The target is the nascent polypeptide-associated complex protein from Picrophilus torridus.

Target sequence: MNPREIRRMMAQMGIKSTEMSDVKQVIFKGKDKDYIIDNASVTMIEAQGQKTFQVLGNLREVKKEVEQYSEDDIKLVMEQAKVTREKAIEALKAANGEPAQAILNLTS

Starting binder: GEYVPVYGNGEQILIPISEYDDLDDLALKVLAAHLAFVAEALGMTYEEMAEKLARIEWTEEERELLRKLLRLLREILRERREARRRR

The two are predicted to dock like this:
Amino acid sequence: MNPREIRRMMAQMGIKSTEMSDVKQVIFKGKDKDYIIDNASVTMIEAQGQKTFQVLGNLREVKKEVEQYSEDDIKLVMEQAKVTREKAIEALKAANGEPAQAILNLTS
Amino acid sequence: GEYVPVYGNGEQILIPISEYDDLDDLALKVLAAHLAFVAEALGMTYEEMAEKLARIEWTEEERELLRKLLRLLREILRERREARRRR
């Protein structure tokens, strides 16, 4: 039992350990869903330019709406109807992905 | 309740806590999980990582801990390769 030797080994490997005590929540953003850890306790390990984490807390999953619209279509709606990105996406959703219909809906 | 989770590369490794492990044993297991993620992120094989670590000048006590660490690292990387990042 010698925590000092383990810390020295980590230092010799160029490993740094940081407690991220001000982090209360961790969110992993997935393609189809997000993974959210509430009341998080986070320790960051840095080695060889890579970061890994020990995260303790309650995990929950939140399904995402799959974005089905191209960035070009979103920008077109934003520019033509003078709306935010969020409103452009909402309009595209209501218009079944058709930018012309989305623009008409927002401008009429 | 009987695990220490380690996260990296969008995945987790769960390290079981045995009532018979001392603090050094658990710490080595956790460290091996972190190093497994580092090796995978860098595209390094076990052999490349082990060679890199073996070139460091260690004390006699540290060499024993290194042998344990490398055994744990090898098994974690082997198991993860065989599992093919199961989903």

All structures and binding changes here are computed predictions, with nothing measured at the bench.

## Trial 1

Q: What happens when the binder takes V to N at position 38 and E to K at position 61?

A: Predicted affinity decreases, so the starting binder remains the working design. Its first-helix V38 rests against target Q48, and its third-helix E61 sits near the like-charged target E5. Lysine should ease that repulsion, but the variant cannot be placed reliably, leaving the loss unexplained.

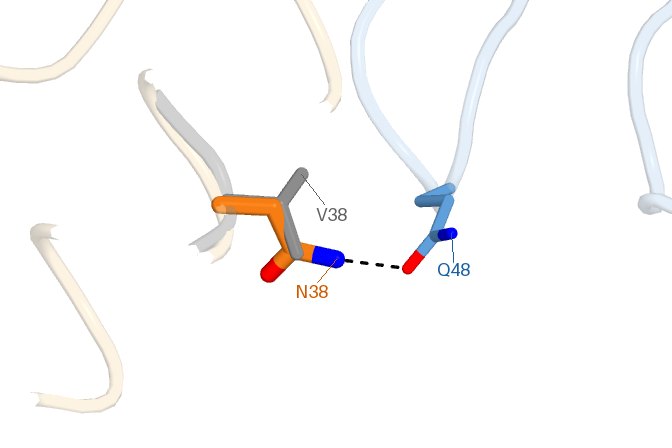
V to N at position 38 near target Q48, with the old binder overlaid on the new pose (old side chain gray, new orange, target blue). In every panel, a dashed line is a polar contact in that particular model; the description keeps to bonds found in a majority of the models.

## Trial 2

Q: What about V to I at position 38, with R to E at position 55?

A: Predicted affinity holds steady, and neither swap is kept. The larger isoleucine trades target Q48 for A47 and Q50, perhaps an even exchange. Position 55, in the binder's second helix, makes no lasting contact with either charge.

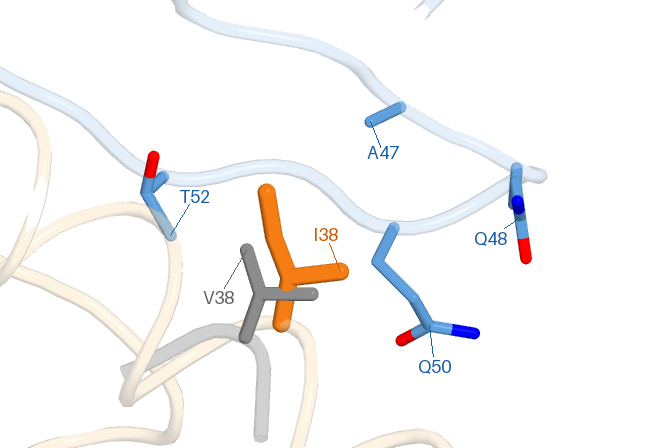
V to I at position 38, with target A47, Q48, Q50 and T52.

## Trial 3

Q: Does L to N at position 65 matter?

A: The prediction hardly moves, and leucine stays. It lies in the third helix against target E5 and M9. Polar asparagine's contacts are uncertain, but the result suggests this packing is dispensable.

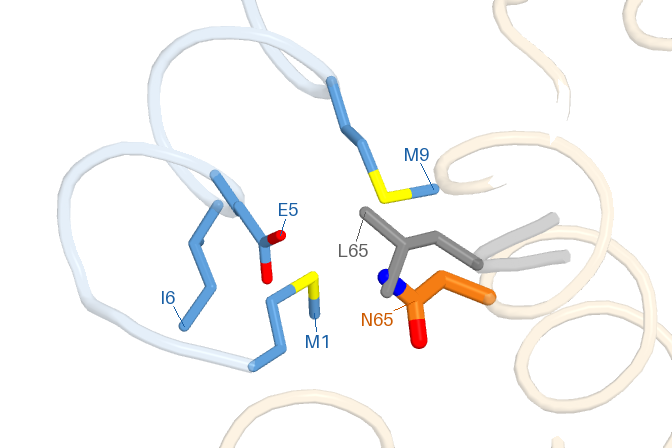
L to N at position 65, with target M1, E5, I6 and M9.

## Trial 4

Q: How does E to D at position 62 fare?

A: It brings a predicted loss and is dropped. The binder's third-helix E62 forms a salt bridge with target R8 and touches M9. Aspartate keeps the charge but may lack the reach, though no dependable structure confirms this.

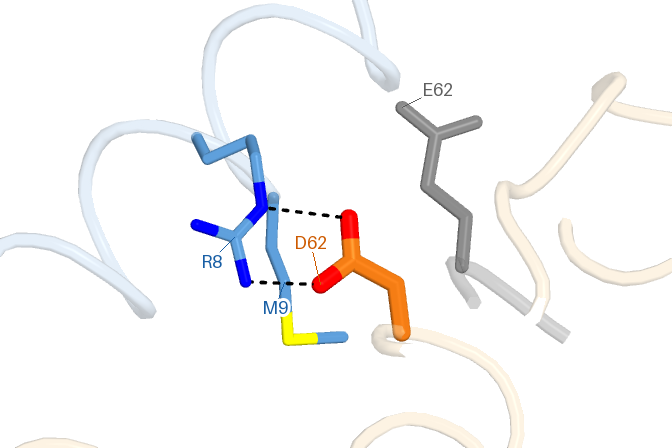
E to D at position 62, with target R8 and M9.

## Trial 5

Q: What follows from V to L at position 38 and L to R at position 66?

A: Predicted affinity falls, and both are discarded. Binder V38 meets target Q48, while third-helix L66 meets target M9. A charge beside methionine may be costly, but the new arrangement is unresolved and either swap could be responsible.

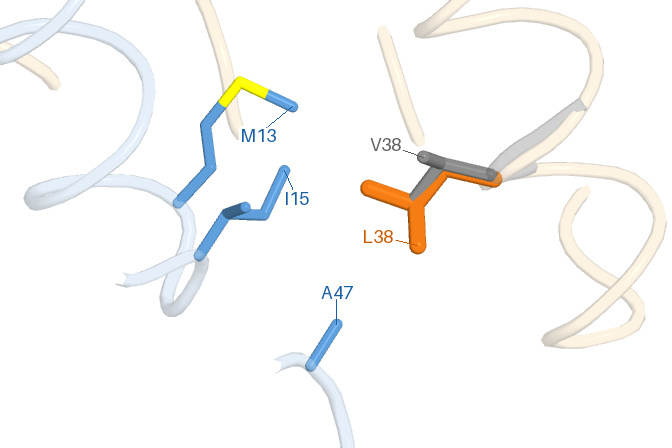
V to L at position 38 near target M13, I15 and A47, with the old binder overlaid on the new pose.

## Trial 6

Q: And I to T at position 56?

A: Predicted binding is about level, so isoleucine remains. This loop residue leans on target Q12 and M13. Where the smaller, more polar threonine settles is unclear.

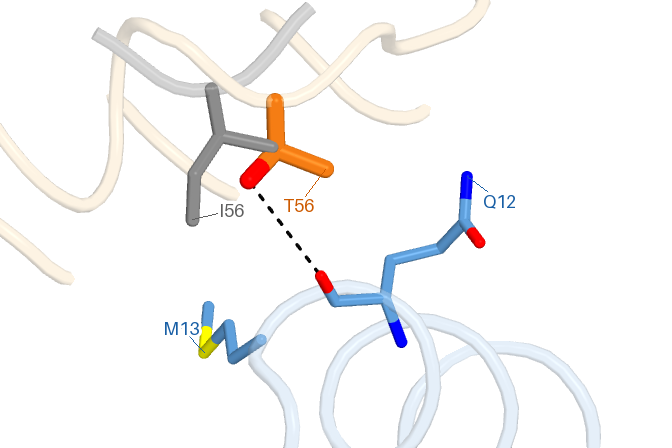
I to T at position 56, with target Q12 and M13.

## Trial 7

Q: What does L to Y at position 66 do?

A: It leaves predicted affinity much the same and is not adopted. Tyrosine only grazes target M9, which leucine presses against. New contacts, from binder Y7 to target F53 and binder A27 to target M1, may compensate.

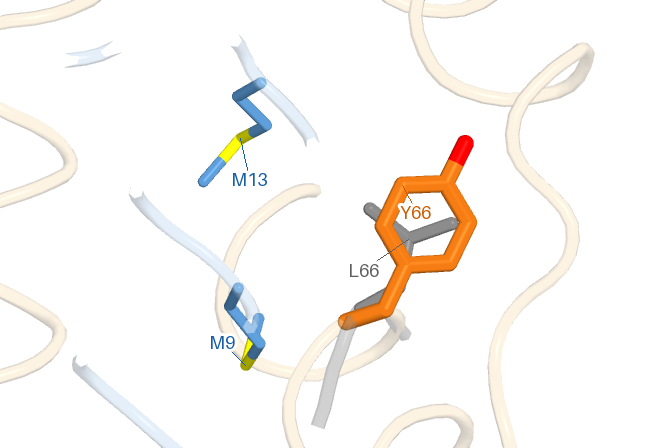
L to Y at position 66, with target M9 and M13.

## Trial 8

Q: How about W to V at position 58, with L to V at position 69?

A: The pair gives a predicted loss and is set aside. The binder's loop residue W58 covers target M9, Q12 and M13, and its third-helix L69 also reaches M13. Shrinking both may leave these methionines poorly covered, although the new geometry is uncertain.

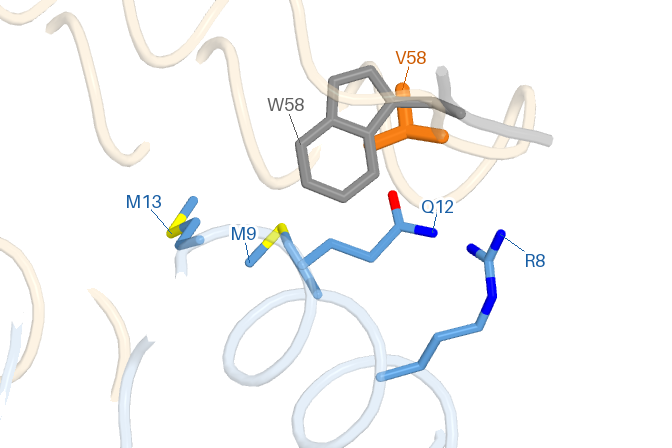
W to V at position 58, with target R8, M9, Q12 and M13.

## Trial 9

Q: What if the only swap is W to T at position 58?

A: Predicted affinity is essentially unchanged, and tryptophan stays. Threonine's contacts cannot be assigned, but the large ring over target M9, Q12 and M13 appears less necessary than its size suggests.

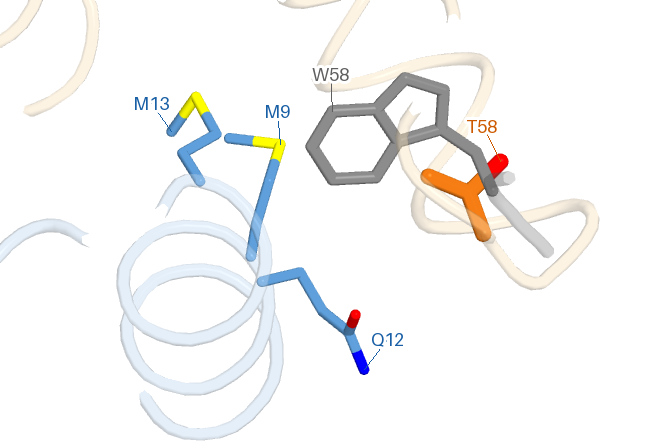
W to T at position 58, with target M9, Q12 and M13.

## Trial 10

Q: What comes of L to A at position 42?

A: There is a slight predicted loss, so leucine is retained. From the first helix it touches target Q48. Alanine may be too short to do so, though its placement is doubtful.

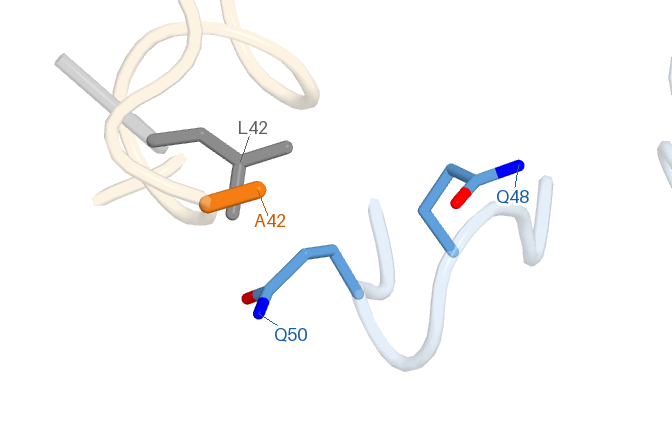
L to A at position 42, with target Q48 and Q50.

## Trial 11

Q: Where do D to M at position 24 and L to F at position 65 lead?

A: They lead to a predicted loss, and neither is kept. The binder's first-helix D24 hydrogen-bonds to the backbone of target M1 and N2, which methionine's side chain cannot mimic. Phenylalanine might also crowd target E5 and M9. Without a trustworthy structure, both explanations remain guesses.

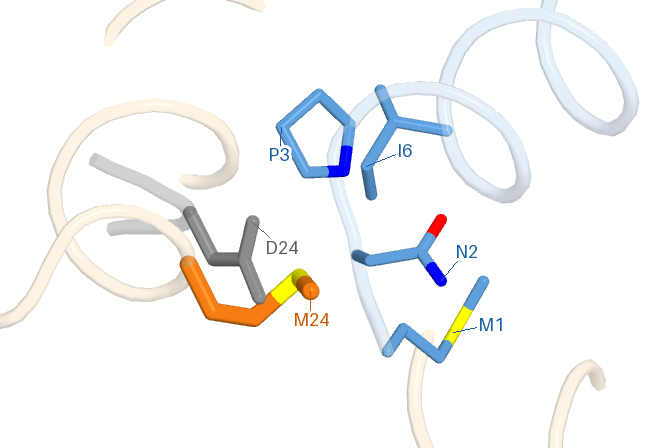
D to M at position 24, with target M1, N2, P3 and I6.

## Trial 12

Q: What about K to N at position 52 and L to H at position 65?

A: Predicted affinity decreases, and the working design stands. Its second-helix K52 only brushes target Q48, while its L65 lies against target E5 and M9. The new contacts are unknown, and the swaps' effects cannot be separated.

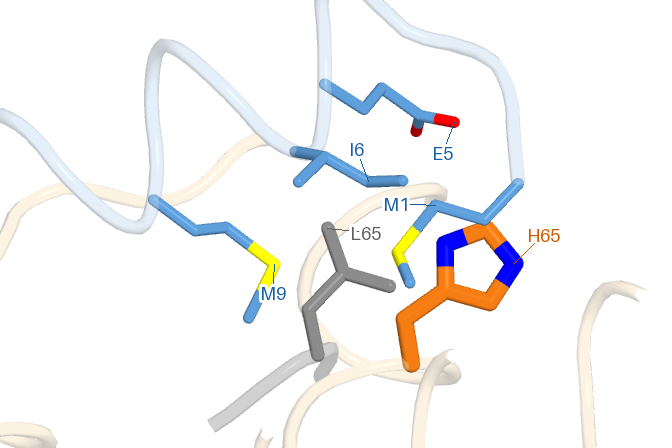
L to H at position 65, with target M1, E5, I6 and M9.

## Trial 13

Q: How does the binder respond to Y to M at position 7 and W to A at position 58?

A: A predicted loss rules the pair out. Binder Y7, on the first strand, touches target F28 and V55 and pairs with the backbone of target F53. Since position 58 tolerates threonine, losing the tyrosine ring is the likelier cause, but that swap is never tested alone and this complex is poorly defined.

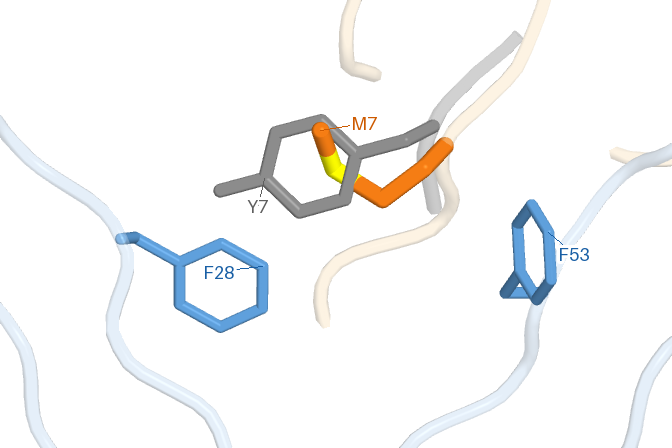
Y to M at position 7 near target F28 and F53, with the old binder overlaid on the new pose.

## Trial 14

Q: And A to Q at position 27, with W to E at position 58?

A: No clear change is predicted, and neither is carried forward. The binder's first-helix A27 meets target I6, and its W58 covers target M9, Q12 and M13. The polar replacements cannot be located reliably; their effects could be small or could cancel.

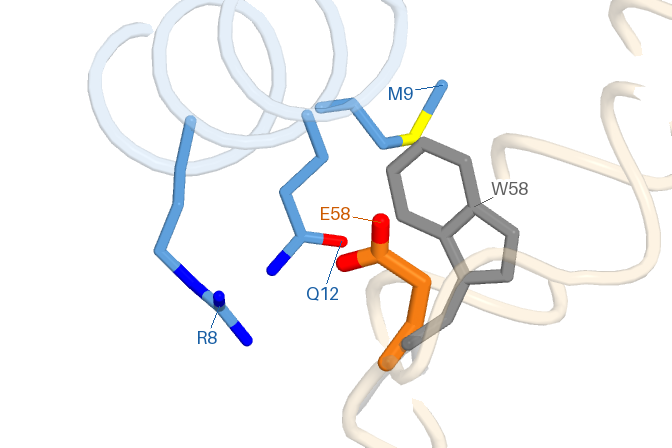
W to E at position 58 near target R8, M9 and Q12, with the old binder overlaid on the new pose.

## Trial 15

Q: What does D to T at position 24 do?

A: Predicted affinity increases, and the swap enters the working design. Aspartate's hydrogen bonds to target M1 and N2 give way to packing against target I6, while binder A27 picks up target P3. Small and bearing both a methyl and a hydroxyl, threonine may suit this mix of nonpolar side chains and exposed backbone.

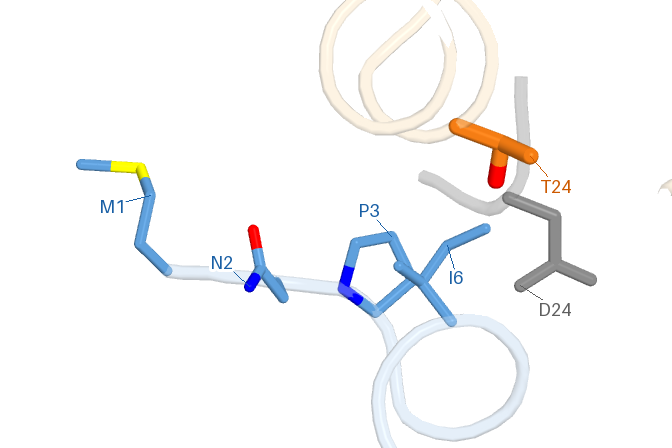
D to T at position 24, with target M1, N2, P3 and I6.

## Trial 16

Q: What follows from L to F at position 14 and A to Q at position 27?

A: The result is a large predicted gain, and both are kept. On the binder's second strand, L14 has no lasting contact, whereas F14 reaches target Y35 and L59. Binder Q27 keeps target I6 but loses P3, and binder P5 gains a backbone hydrogen bond to target V55. The aromatic ring plausibly helps seat the strands, though neither swap is tested alone.

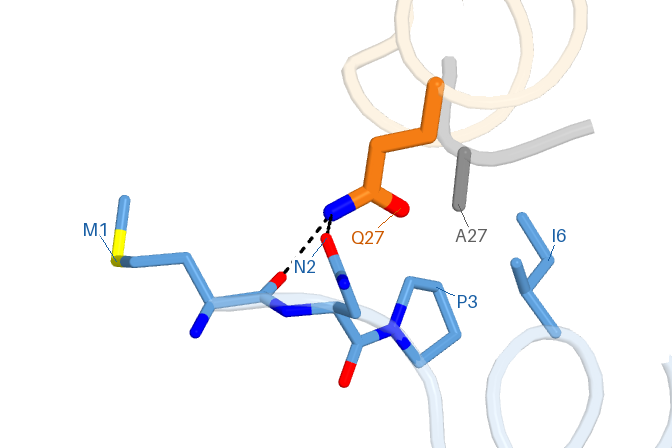
A to Q at position 27, with target M1, N2, P3 and I6.

## Trial 17

Q: How does K to E at position 52 fare?

A: Predicted affinity drops, so lysine stays. In the working design it now donates a hydrogen bond to target Q48, whereas glutamate finds no stable partner. Binder E62 also loses its salt bridge to target R8, so part of the cost may be indirect.

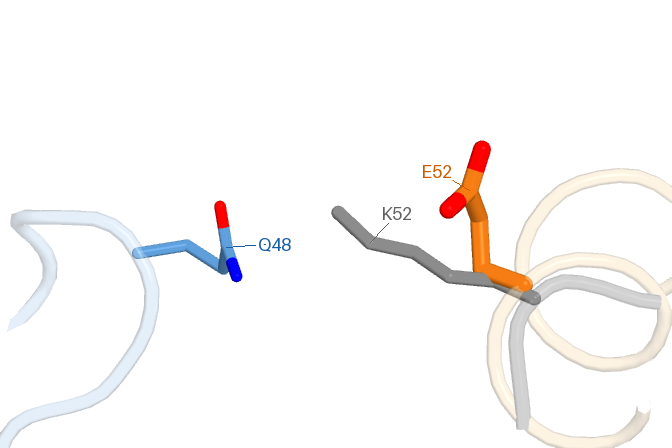
K to E at position 52, with target Q48.

## Trial 18

Q: What happens with P to V at position 5 and L to E at position 23?

A: A predicted gain brings both into the working design. Like proline, first-strand V5 touches target F28 and bonds to the backbone of target V55, but its other packing shifts from V55 to I37. Binder G1 adds a backbone bond to target L59. First-helix position 23 has no persistent contact before or after. Valine's preference for strands may extend the pairing, though glutamate could also contribute.

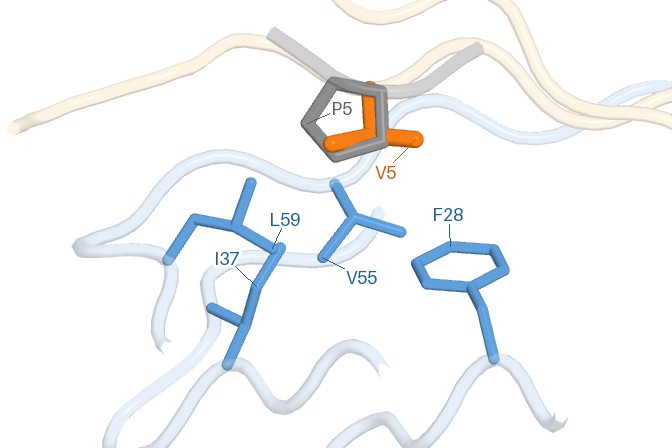
P to V at position 5, with target F28, I37, V55 and L59.

## What the target wants

The best design overall comes from trial 18 and carries V5, F14, E23, T24 and Q27, for a large predicted gain over the start.

Final binder: GEYVVVYGNGEQIFIPISEYDDETDLQLKVLAAHLAFVAEALGMTYEEMAEKLARIEWTEEERELLRKLLRLLREILRERREARRRR

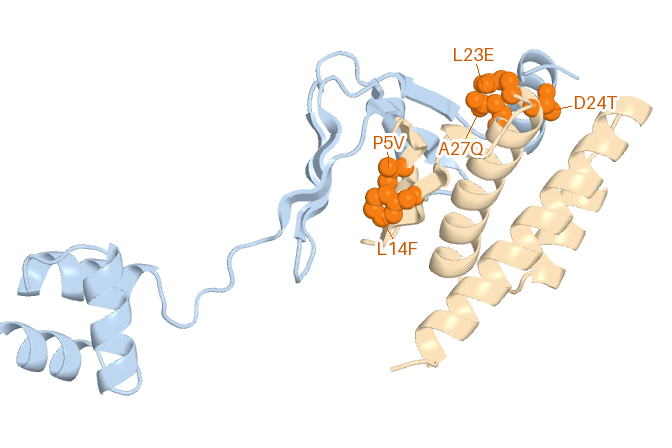
The final complex, with the target pale blue, the binder pale orange and side chains that differ from the start as orange spheres.

The predictions favor a binder that extends the target's sheet, pairing the backbones of binder G1, Y3, V5 and Y7 with target L59, G57, V55 and F53. Valine at position 5 and aromatic rings at 7 and 14 cover the adjoining nonpolar surface of target F28, Y35, I37 and L59.

Near target M1 and I6, they favor small, uncharged threonine at binder position 24, with glutamine accommodated at 27. Nonpolar binder L31, L53, W58 and L66 cover target M9, M10 and M13, although positions 56, 58, 65 and 66 each tolerate a single swap. Elsewhere, reach and polarity seem to count: glutamate at 62 for target R8, and lysine at 52 and leucine at 42 for target Q48. Binder H34 hydrogen-bonds to target T52 and Q54 but is untested.

The predictions argue against shortening binder E62 or L42 and against reversing the charge at 52. More tentatively, since the evidence comes from paired swaps, they disfavor removing the ring at 7, placing arginine at 66, or shrinking 58 and 69 together.